The target is a cytochrome c5 family protein from Sedimenticola sp., possibly a single domain: MKKTIIALAAAGMVVFGMNAQARSGEDIYKTVCKNCHDAPMAAGVMAPEIGNKEQWAPRIAKGKDALYDVALHGSKVNPAMVARGTCADCSDDELKAAVDYMIDKSK

The starting binder is an antibody Fv: VH: EVQLQQSGAELVRAGSSVKMSCKASGYTFTNFLMNWVKQRPGQGLEWIGYIYPFLDVIKYNEKFKGKTTLTVDKSSSTAYMQLRSLTSEDSAVYFCARLDLRSGSEGFDYWGQGTTLTVSS VL: DISMTQGTSSLSARLGDRVTISCRASQDVDNDLNWYQQKPDGTVSLLIYYASSLASGVPSRFSGSGSGTDYSLTISTLEQEDIATYFCQQLEDLPFTFGGGTKLEIK

A model of the two together, with the target as the first chain:
């Protein structure tokens, strides 16, 4: 490691990630989810389209924990909805924030 | 206006193969799953599997994996099901049915008329 | 696999009767439950989706109810054209599965 990083290793270097700013749900949506959850792709991949209350209402009725589970682990029935939206560097909290963003836009 | 037109009845010998078709019209073929369902005489309905034409993905009921092959021809909006190594247990009516996983009508909303398969020994 | 049980395989009722057909899932299907009608000529049509929503063109005498593992289809006033076999189906998980069917006859 660089000397500056090693000098802080014992007390704070490993924890510098604890203060890192998480990306917003809106940012995660726009970079990870939008391609499939917005027109025109949503129709082909059978994804509920952001802002469509009719498509989202049955999903929202299942509760947030069910929707978070789909985002983290993928859909049991739709193979287009893959685990984590294929985002290798997203945290669980970032993916949940993206779900919250889509719910708020679609209710 | 939505129609699923299935191929005609088949009489085939045990041990052979058969391929039946389901031609879709009146909608955007790739926006829906195409499901296949088996009904033996006097019995209920069994889901065989679906094909997802947009992704070229197939999901089978494990019971039918070694028996069936599902394909599509997107240019003709036609789904196909091939059954192999036929036995009398394969004698049934076979339906195709479409499904949209995202809409508020998440059911098999249009069905083909069915194709009757009779397997003779 | 989620098994679907219809407790009655056949049922006779008079014209004008209120008829209820039951369906039980082996586990919670979270209202991902449909009802189909198969006429004597073999044609199949969707009656009810998402447990209680009436499909397009279906007469209002049909209704669906239930939650969790227990669901019902009701015909408020039985008519001659309602001679058919009725199937429930779950779409909560793969493989999709159907109940064994209830054949309805008019006596």
């Amino acid at each position: 490691m660089k000397k500056t990083i090693i000098a802080l290793a014992a007390a704070g270097m490993v924890v510098f990630g604890m203060n890192a700013q998480a990306r917003s749900g809106e940012d995660i949506y726009k970079t990870v989810c939008k391609n499939c959850h917005d027109a025109p792709m949503a129709a082909g991949v059978m994804a509920p389209e952001i802002g469509n209350k009719e498509q989202w209402a049955p999903r929202i009725a299942k509760g947030k924990d069910a929707l978070y589970d789909v985002a983290l682990h993928g859909s049991k029935v739709n193979p287009a909805m893959v685990a984590r939206g294929t985002c290798a560097d997203c945290s669980d909290d970032e993916l949940k924030a993206a779900v919250d963003y889509m719910i708020d836009k679609s209710k | 206006e939505v129609q699923l037109q299935q191929s005609g009845a088949e009489l085939v010998r045990a041990g052979s193969s058969v391929k039946m078709s389901c031609k879709a019209s009146g909608y955007t073929f790739t926006n829906f799953l195409m499901n296949w369902v088996k009904q033996r005489p006097g019995q209920g309905l069994e889901w065989i599997g679906y094909i997802y034409p947009f992704l070229d993905v197939i999901k089978y009921n494990e019971k039918f994996k070694g028996k069936t092959t599902l394909t599509v021809d997107k240019s003709s909006s036609t789904a196909y099901m091939q059954l192999r190594s036929l036995t009398s247990e394969d004698s049934a009516v076979y339906f195709c049915a479409r499904l949209d996983l995202r809409s508020g009508s998440e059911g098999f909303d249009y069905w083909g008329q069915g194709t009757t398969l009779t397997v003779s020994s | 696999d989620i098994s679907m049980t219809q407790g009655t395989s056949s049922l006779s009722a008079r014209l004008g009767d209120r008829v209820t057909i039951s369906c039980r899932a082996s586990q919670d299907v979270d209202n991902d439950l449909n009802w189909y009608q198969q006429k004597p000529d073999g044609t199949v049509s969707l009656l009810i989706y998402y447990a209680s929503s009436l499909a397009s063109g279906v007469p209002s005498r049909f209704s669906g109810s239930g939650s969790g593992t227990d669901y019902s289809l009701t015909i408020s006033t039985l008519e001659q054209e309602d001679i058919a076999t009725y199937f429930c189906q779950q779409l909560e998980d793969l493989p999709f599965t159907f109940g064994g069917g209830t054949k309805l006859e008019i006596k």

The site spans helical residues around M41–V45 and E54–A66, and loops at M46–P48 and K76–A80. It offers both greasy side chains and positive charges. Binder residues are marked HC (heavy chain) or LC (light chain) and numbered sequentially along each chain; unmarked residues are the target's.

Nothing here is measured: every structure and outcome is a computed prediction. Each variant is built on, and compared with, the working design, the best so far.

## Variant 1: HC L55F/LC D30E

HC L55, in CDR-H2, rests against A80, and LC D30, in CDR-L1, against K62. In this model, the swaps appear to leave the binder worse at binding the target. HC F55 lies on G44 and V45 instead, while HC F54 loses V45 and HC Y52 loses P79, so the ring may crowd its neighbours. LC E30 approaches the like-charged D69. Neither swap is kept.

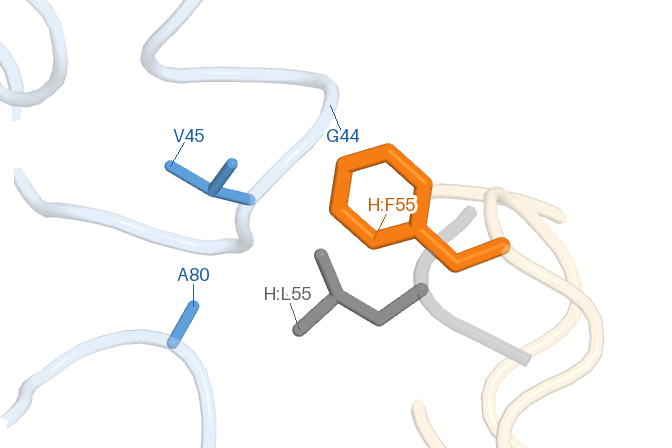
HC L55F near G44, V45 and A80, with the old side chain gray, the new one orange and target residues blue. The close-ups each come from a single predicted structure, whose polar contacts are dashed; the description keeps to bonds found in a majority of the models.

## Variant 2: HC F32Y/LC D30E

HC F32, in CDR-H1, only grazes M46, and LC D30 touches K62. This variant is predicted to be better able to bind the target. HC Y32 still grazes M46 and LC E30 lies against K62, so the contacts do not explain the gain. Both swaps enter the working design.

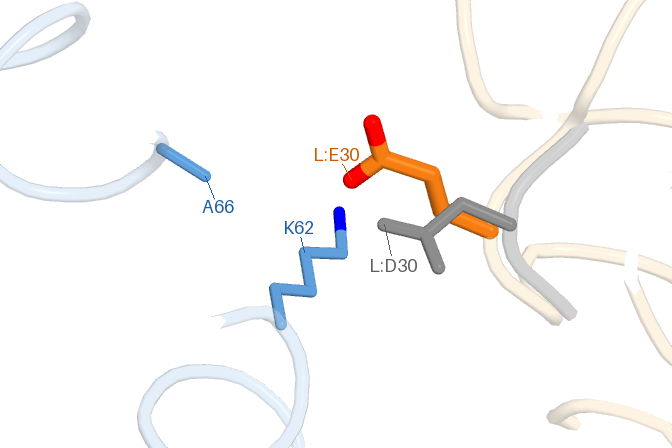
LC D30E with K62 and A66.

## Variant 3: HC T30V/N31G

In CDR-H1, HC T30 brushes G44 and HC N31 sits against A43. The modelled interaction with the target suffers. HC V30 finds no lasting contact, HC G31 only skims A43 and M46, and HC Y52 loses P79. Glycine probably leaves A43 poorly covered. The pair is dropped.

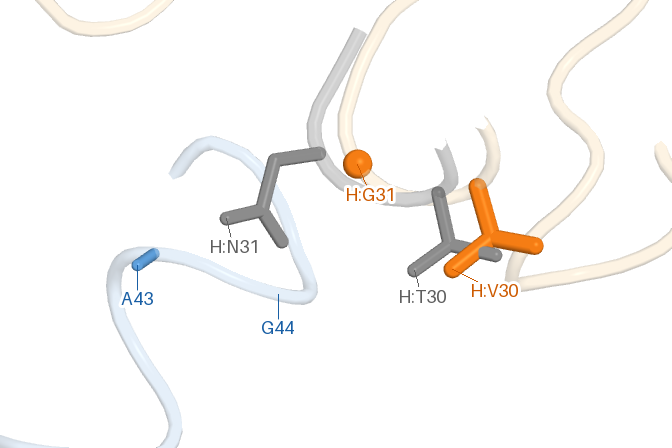
HC T30V/N31G with A43 and G44.

## Variant 4: LC Y50F/L94N

LC Y50, in CDR-L2, lies against P58 and hydrogen-bonds to its backbone; LC L94, in CDR-L3, covers V77. The swaps appear to weaken predicted binding. Lacking the hydroxyl, LC F50 loses that bond and hardly reaches P58. LC N94 bonds to the K76 backbone but gives up V77. Either loss could be responsible, and both swaps are discarded.

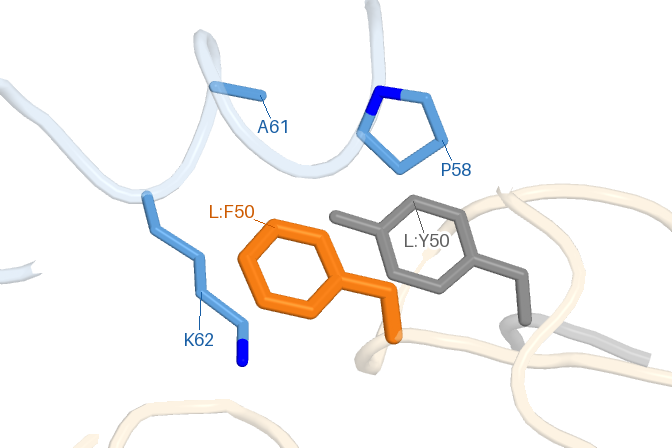
LC Y50F with P58, A61 and K62.

## Variant 5: HC N31H/Y52F

HC N31 touches A43. HC Y52, in CDR-H2, nestles against V45, M46 and P79 and hydrogen-bonds to the backbone of G44, V45 and M46. This variant is expected to be better able to bind. HC H31 keeps A43, HC F52 keeps the nonpolar contacts without the hydrogen bonds, and HC R102 regains its original salt bridge with E49. A buried hydroxyl must shed water, so its bonds may have brought little net gain. Both swaps are carried forward.

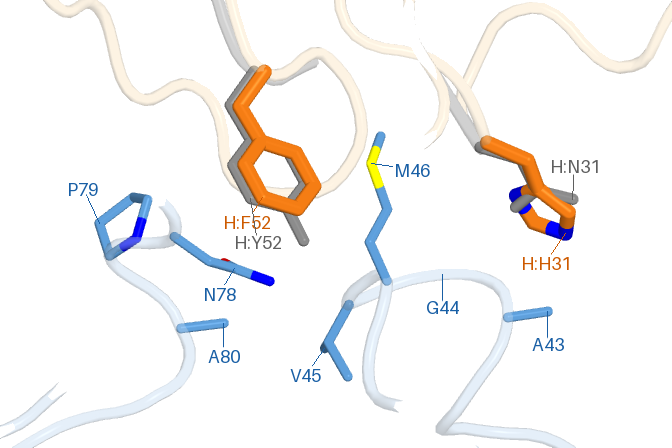
HC N31H/Y52F with A43–M46 and N78–A80.

## Variant 6: HC R102G/F108L

HC R102, in CDR-H3, stretches across A42, A43, M46, A47 and Q55, pairs with E49, and bonds to R59 through its own backbone. HC F108 makes no stable target contact. The predicted interaction suffers greatly. HC G102 offers only a backbone bond to Q55, and HC L108 stays out of contact. Removing the side chain at HC 102 probably leaves a gap and loosens the loop, though HC F108L could matter internally. Neither is kept.

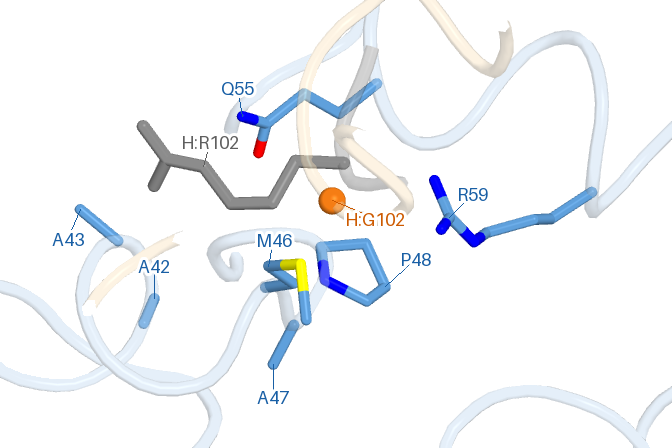
HC R102G with A42, A43, M46–P48, Q55 and R59.

## Variant 7: HC F52G/L55F

HC F52 covers V45, M46 and P79, and HC L55 meets A80. In this model, the binder comes out worse at binding. HC G52 scarcely reaches M46. HC F55 settles on M41, G44 and V45, while HC F54 loses M41 and V45. The new ring seems to displace its neighbour without replacing the missing one. The working design stands.

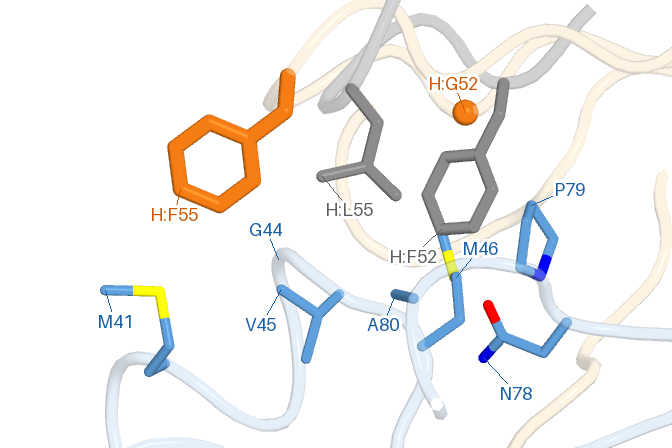
HC F52G/L55F with M41, G44–M46 and N78–A80.

## Variant 8: HC F52Q/L101F

HC F52 again starts against V45, M46 and P79. HC L101, in CDR-H3, touches M46, V77 and N78, and its backbone bonds to R59. This variant is predicted to be far less able to bind. HC Q52 bonds to the G44 backbone and keeps M46, but loses V45 and P79. HC F101 loses M46, and LC Y50 loses its bond to P58. A polar amide and a bulkier ring may both fit this greasy region badly. Both are dropped.

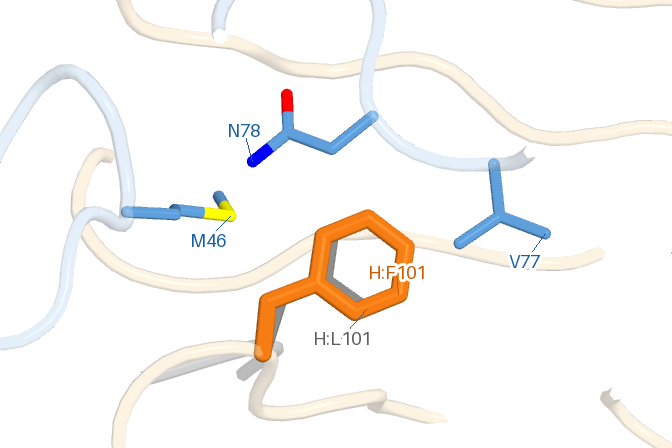
HC L101F with M46, V77 and N78.

## Variant 9: HC F52Y/LC E30D

These swaps restore starting residues where HC F52 meets V45, M46 and P79 and LC E30 meets K62. The computed interaction suffers. HC Y52 recovers its backbone hydrogen bonds, and LC D30 still touches K62. This fits the idea that the hydroxyl adds little, although the shorter acid could account for the decline. Neither reversal is kept.

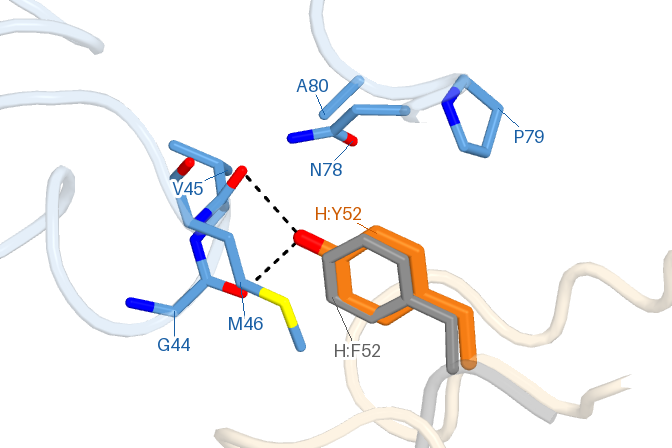
HC F52Y with G44–M46 and N78–A80.

## Variant 10: HC L101A/LC L91I

HC L101 bridges M46, V77 and N78, while LC L91, in CDR-L3, just brushes V77. In this model, the swaps appear to leave the binder far worse at binding. The complex cannot be placed reliably, so the new contacts are unknown. Alanine may be too small to link the two target loops, but that is tentative. The pair is discarded.

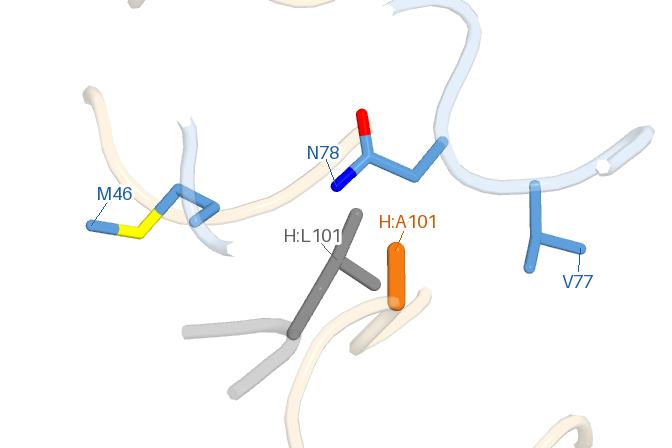
HC L101A with M46, V77 and N78.

## Variant 11: HC F52G/F54E

HC F52 lies on V45, M46 and P79, and its CDR-H2 neighbour HC F54 on M41, G44 and V45. This variant is expected to be less able to bind. HC G52 only grazes M46, HC E54 retains just G44, and HC L55 and HC L101 lose A80 and V77 respectively. Glycine and a charged side chain are probably poor cover for this nonpolar patch. Neither is retained.

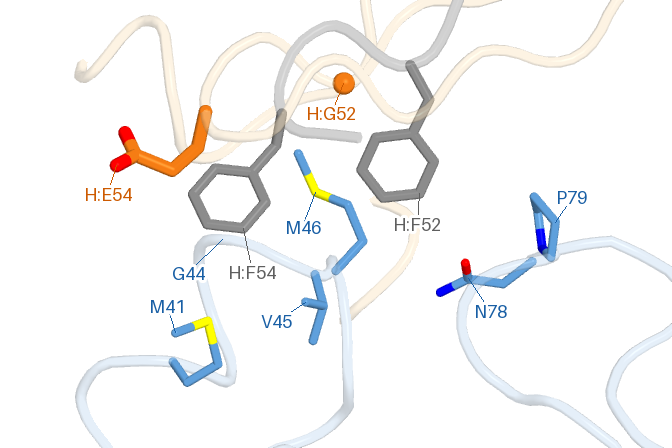
HC F52G/F54E with M41, G44–M46, N78 and P79.

## Variant 12: HC R102N/LC E92Y

HC R102 makes its broad contacts, including the E49 salt bridge. LC E92, in CDR-L3, forms salt bridges with K62 and K76. The predicted interaction suffers. HC N102 holds M46, A47 and Q55 and bonds to the A47 backbone, but loses E49 and R59. LC Y92 merely leans on K76. Leaving the lysines without this acidic partner is a plausible cost. Both swaps are dropped.

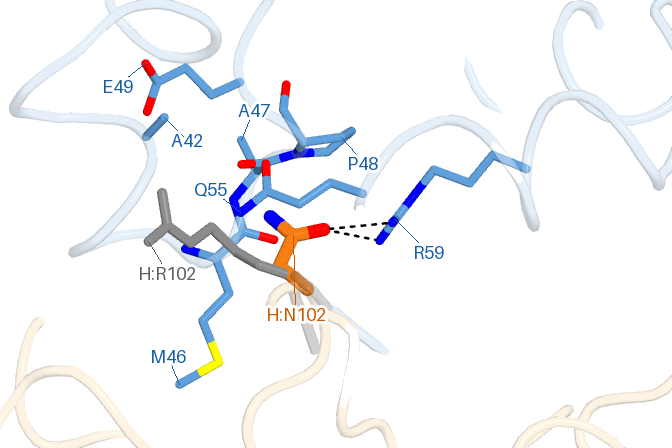
HC R102N with A42, M46–E49, Q55 and R59.

## Variant 13: HC R102S/E106Q

HC R102 again spans A42, A43, M46, A47 and Q55, with links to E49 and R59. HC E106, also in CDR-H3, paired with R59 at the start but now has no steady partner. In this model, the swaps appear to leave the binder better at binding.

HC S102 tucks against M46 and A47, hydrogen-bonds to Q55, and uses its backbone to bond with R59 and the M46 backbone. HC G104 gains a backbone bond to E54, HC Q106 grazes R59, and LC E30 leaves K62. Serine may seat the loop closely, with a bonding pattern that neither glycine nor asparagine achieves, though HC E106Q could share the credit. Both join the working design.

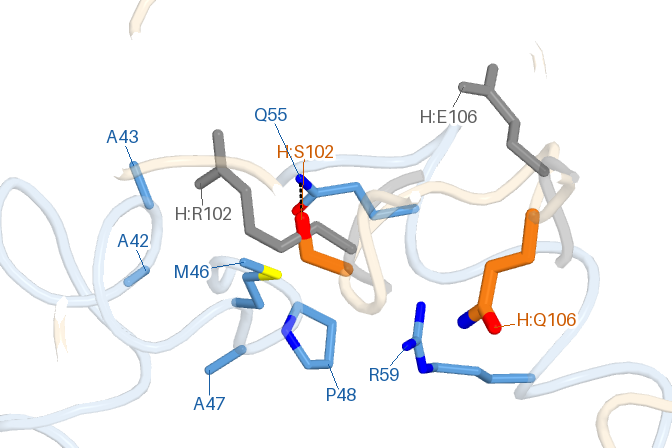
HC R102S/E106Q with A42, A43, M46–P48, Q55 and R59.

## Variant 14: HC L55V/LC E92M

HC L55 touches A80, and LC E92 pairs with K62 and K76. This variant is predicted to be less able to bind. The shorter HC V55 only skims V45, and neutral LC M92 loses its salt bridges. LC E30 picks up K62, but HC G104 loses E54 and HC S102 loses A47. As with tyrosine at LC 92, the missing charge is a likely contributor. Neither swap is kept.

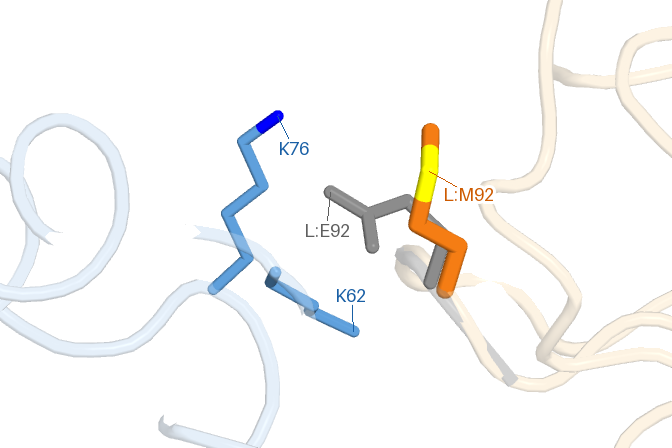
LC E92M with K62 and K76.

## Variant 15: HC H31N/G104N

HC H31 rests on A43, and the backbone of HC G104, in CDR-H3, bonds to E54. The modelled interaction suffers greatly. HC N31 still touches A43, whereas HC N104 loses the bond and only brushes E54 and P58. The loop may need glycine's flexibility here, though the histidine could also matter. Both swaps are discarded.

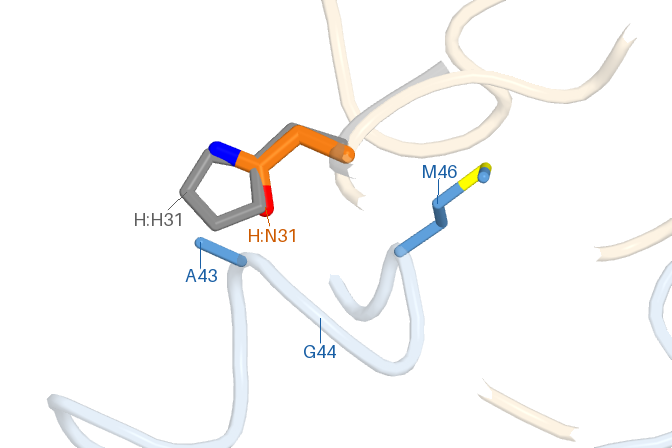
HC H31N with A43, G44 and M46.

## The final design

The best design is variant 13, carrying HC N31H/F32Y/Y52F/R102S/E106Q and LC D30E. It is predicted to bind far better than the start, with a confidently modelled interface.

Its sequence is: VH: EVQLQQSGAELVRAGSSVKMSCKASGYTFTHYLMNWVKQRPGQGLEWIGYIFPFLDVIKYNEKFKGKTTLTVDKSSSTAYMQLRSLTSEDSAVYFCARLDLSSGSQGFDYWGQGTTLTVSS VL: DISMTQGTSSLSARLGDRVTISCRASQDVENDLNWYQQKPDGTVSLLIYYASSLASGVPSRFSGSGSGTDYSLTISTLEQEDIATYFCQQLEDLPFTFGGGTKLEIK

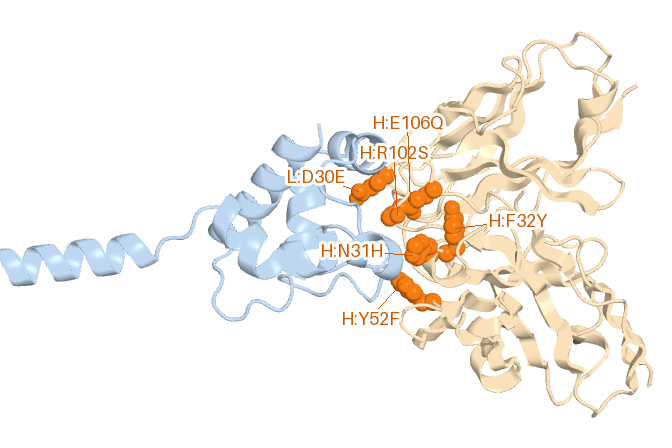
The final complex, with the target pale blue, the binder pale orange and side chains that differ from the start as orange spheres.

Because swaps come in pairs, preferences at single positions remain inferences. Over M41, V45, M46 and P79, the predictions favor aromatic rings at HC 52 and 54, with phenylalanine in both places. They favor leucine at HC 55 beside A80, at HC 101 between M46 and V77, and at LC 94 over V77. Histidine at HC 31 covers A43.

In CDR-H3, they favor a small hydrogen-bonding serine at HC 102 and glycine at HC 104, letting the backbone reach M46, E54 and R59. On the light chain, they favor tyrosine at LC 50 for P58 and an acid at LC 92 for K62 and K76, supported by LC D32 at K62.

The predictions argue against glycine at HC 31, 52 or 102, polar replacements for the CDR-H2 rings, a larger or smaller side chain at HC 55 or 101, and a neutral residue at LC 92.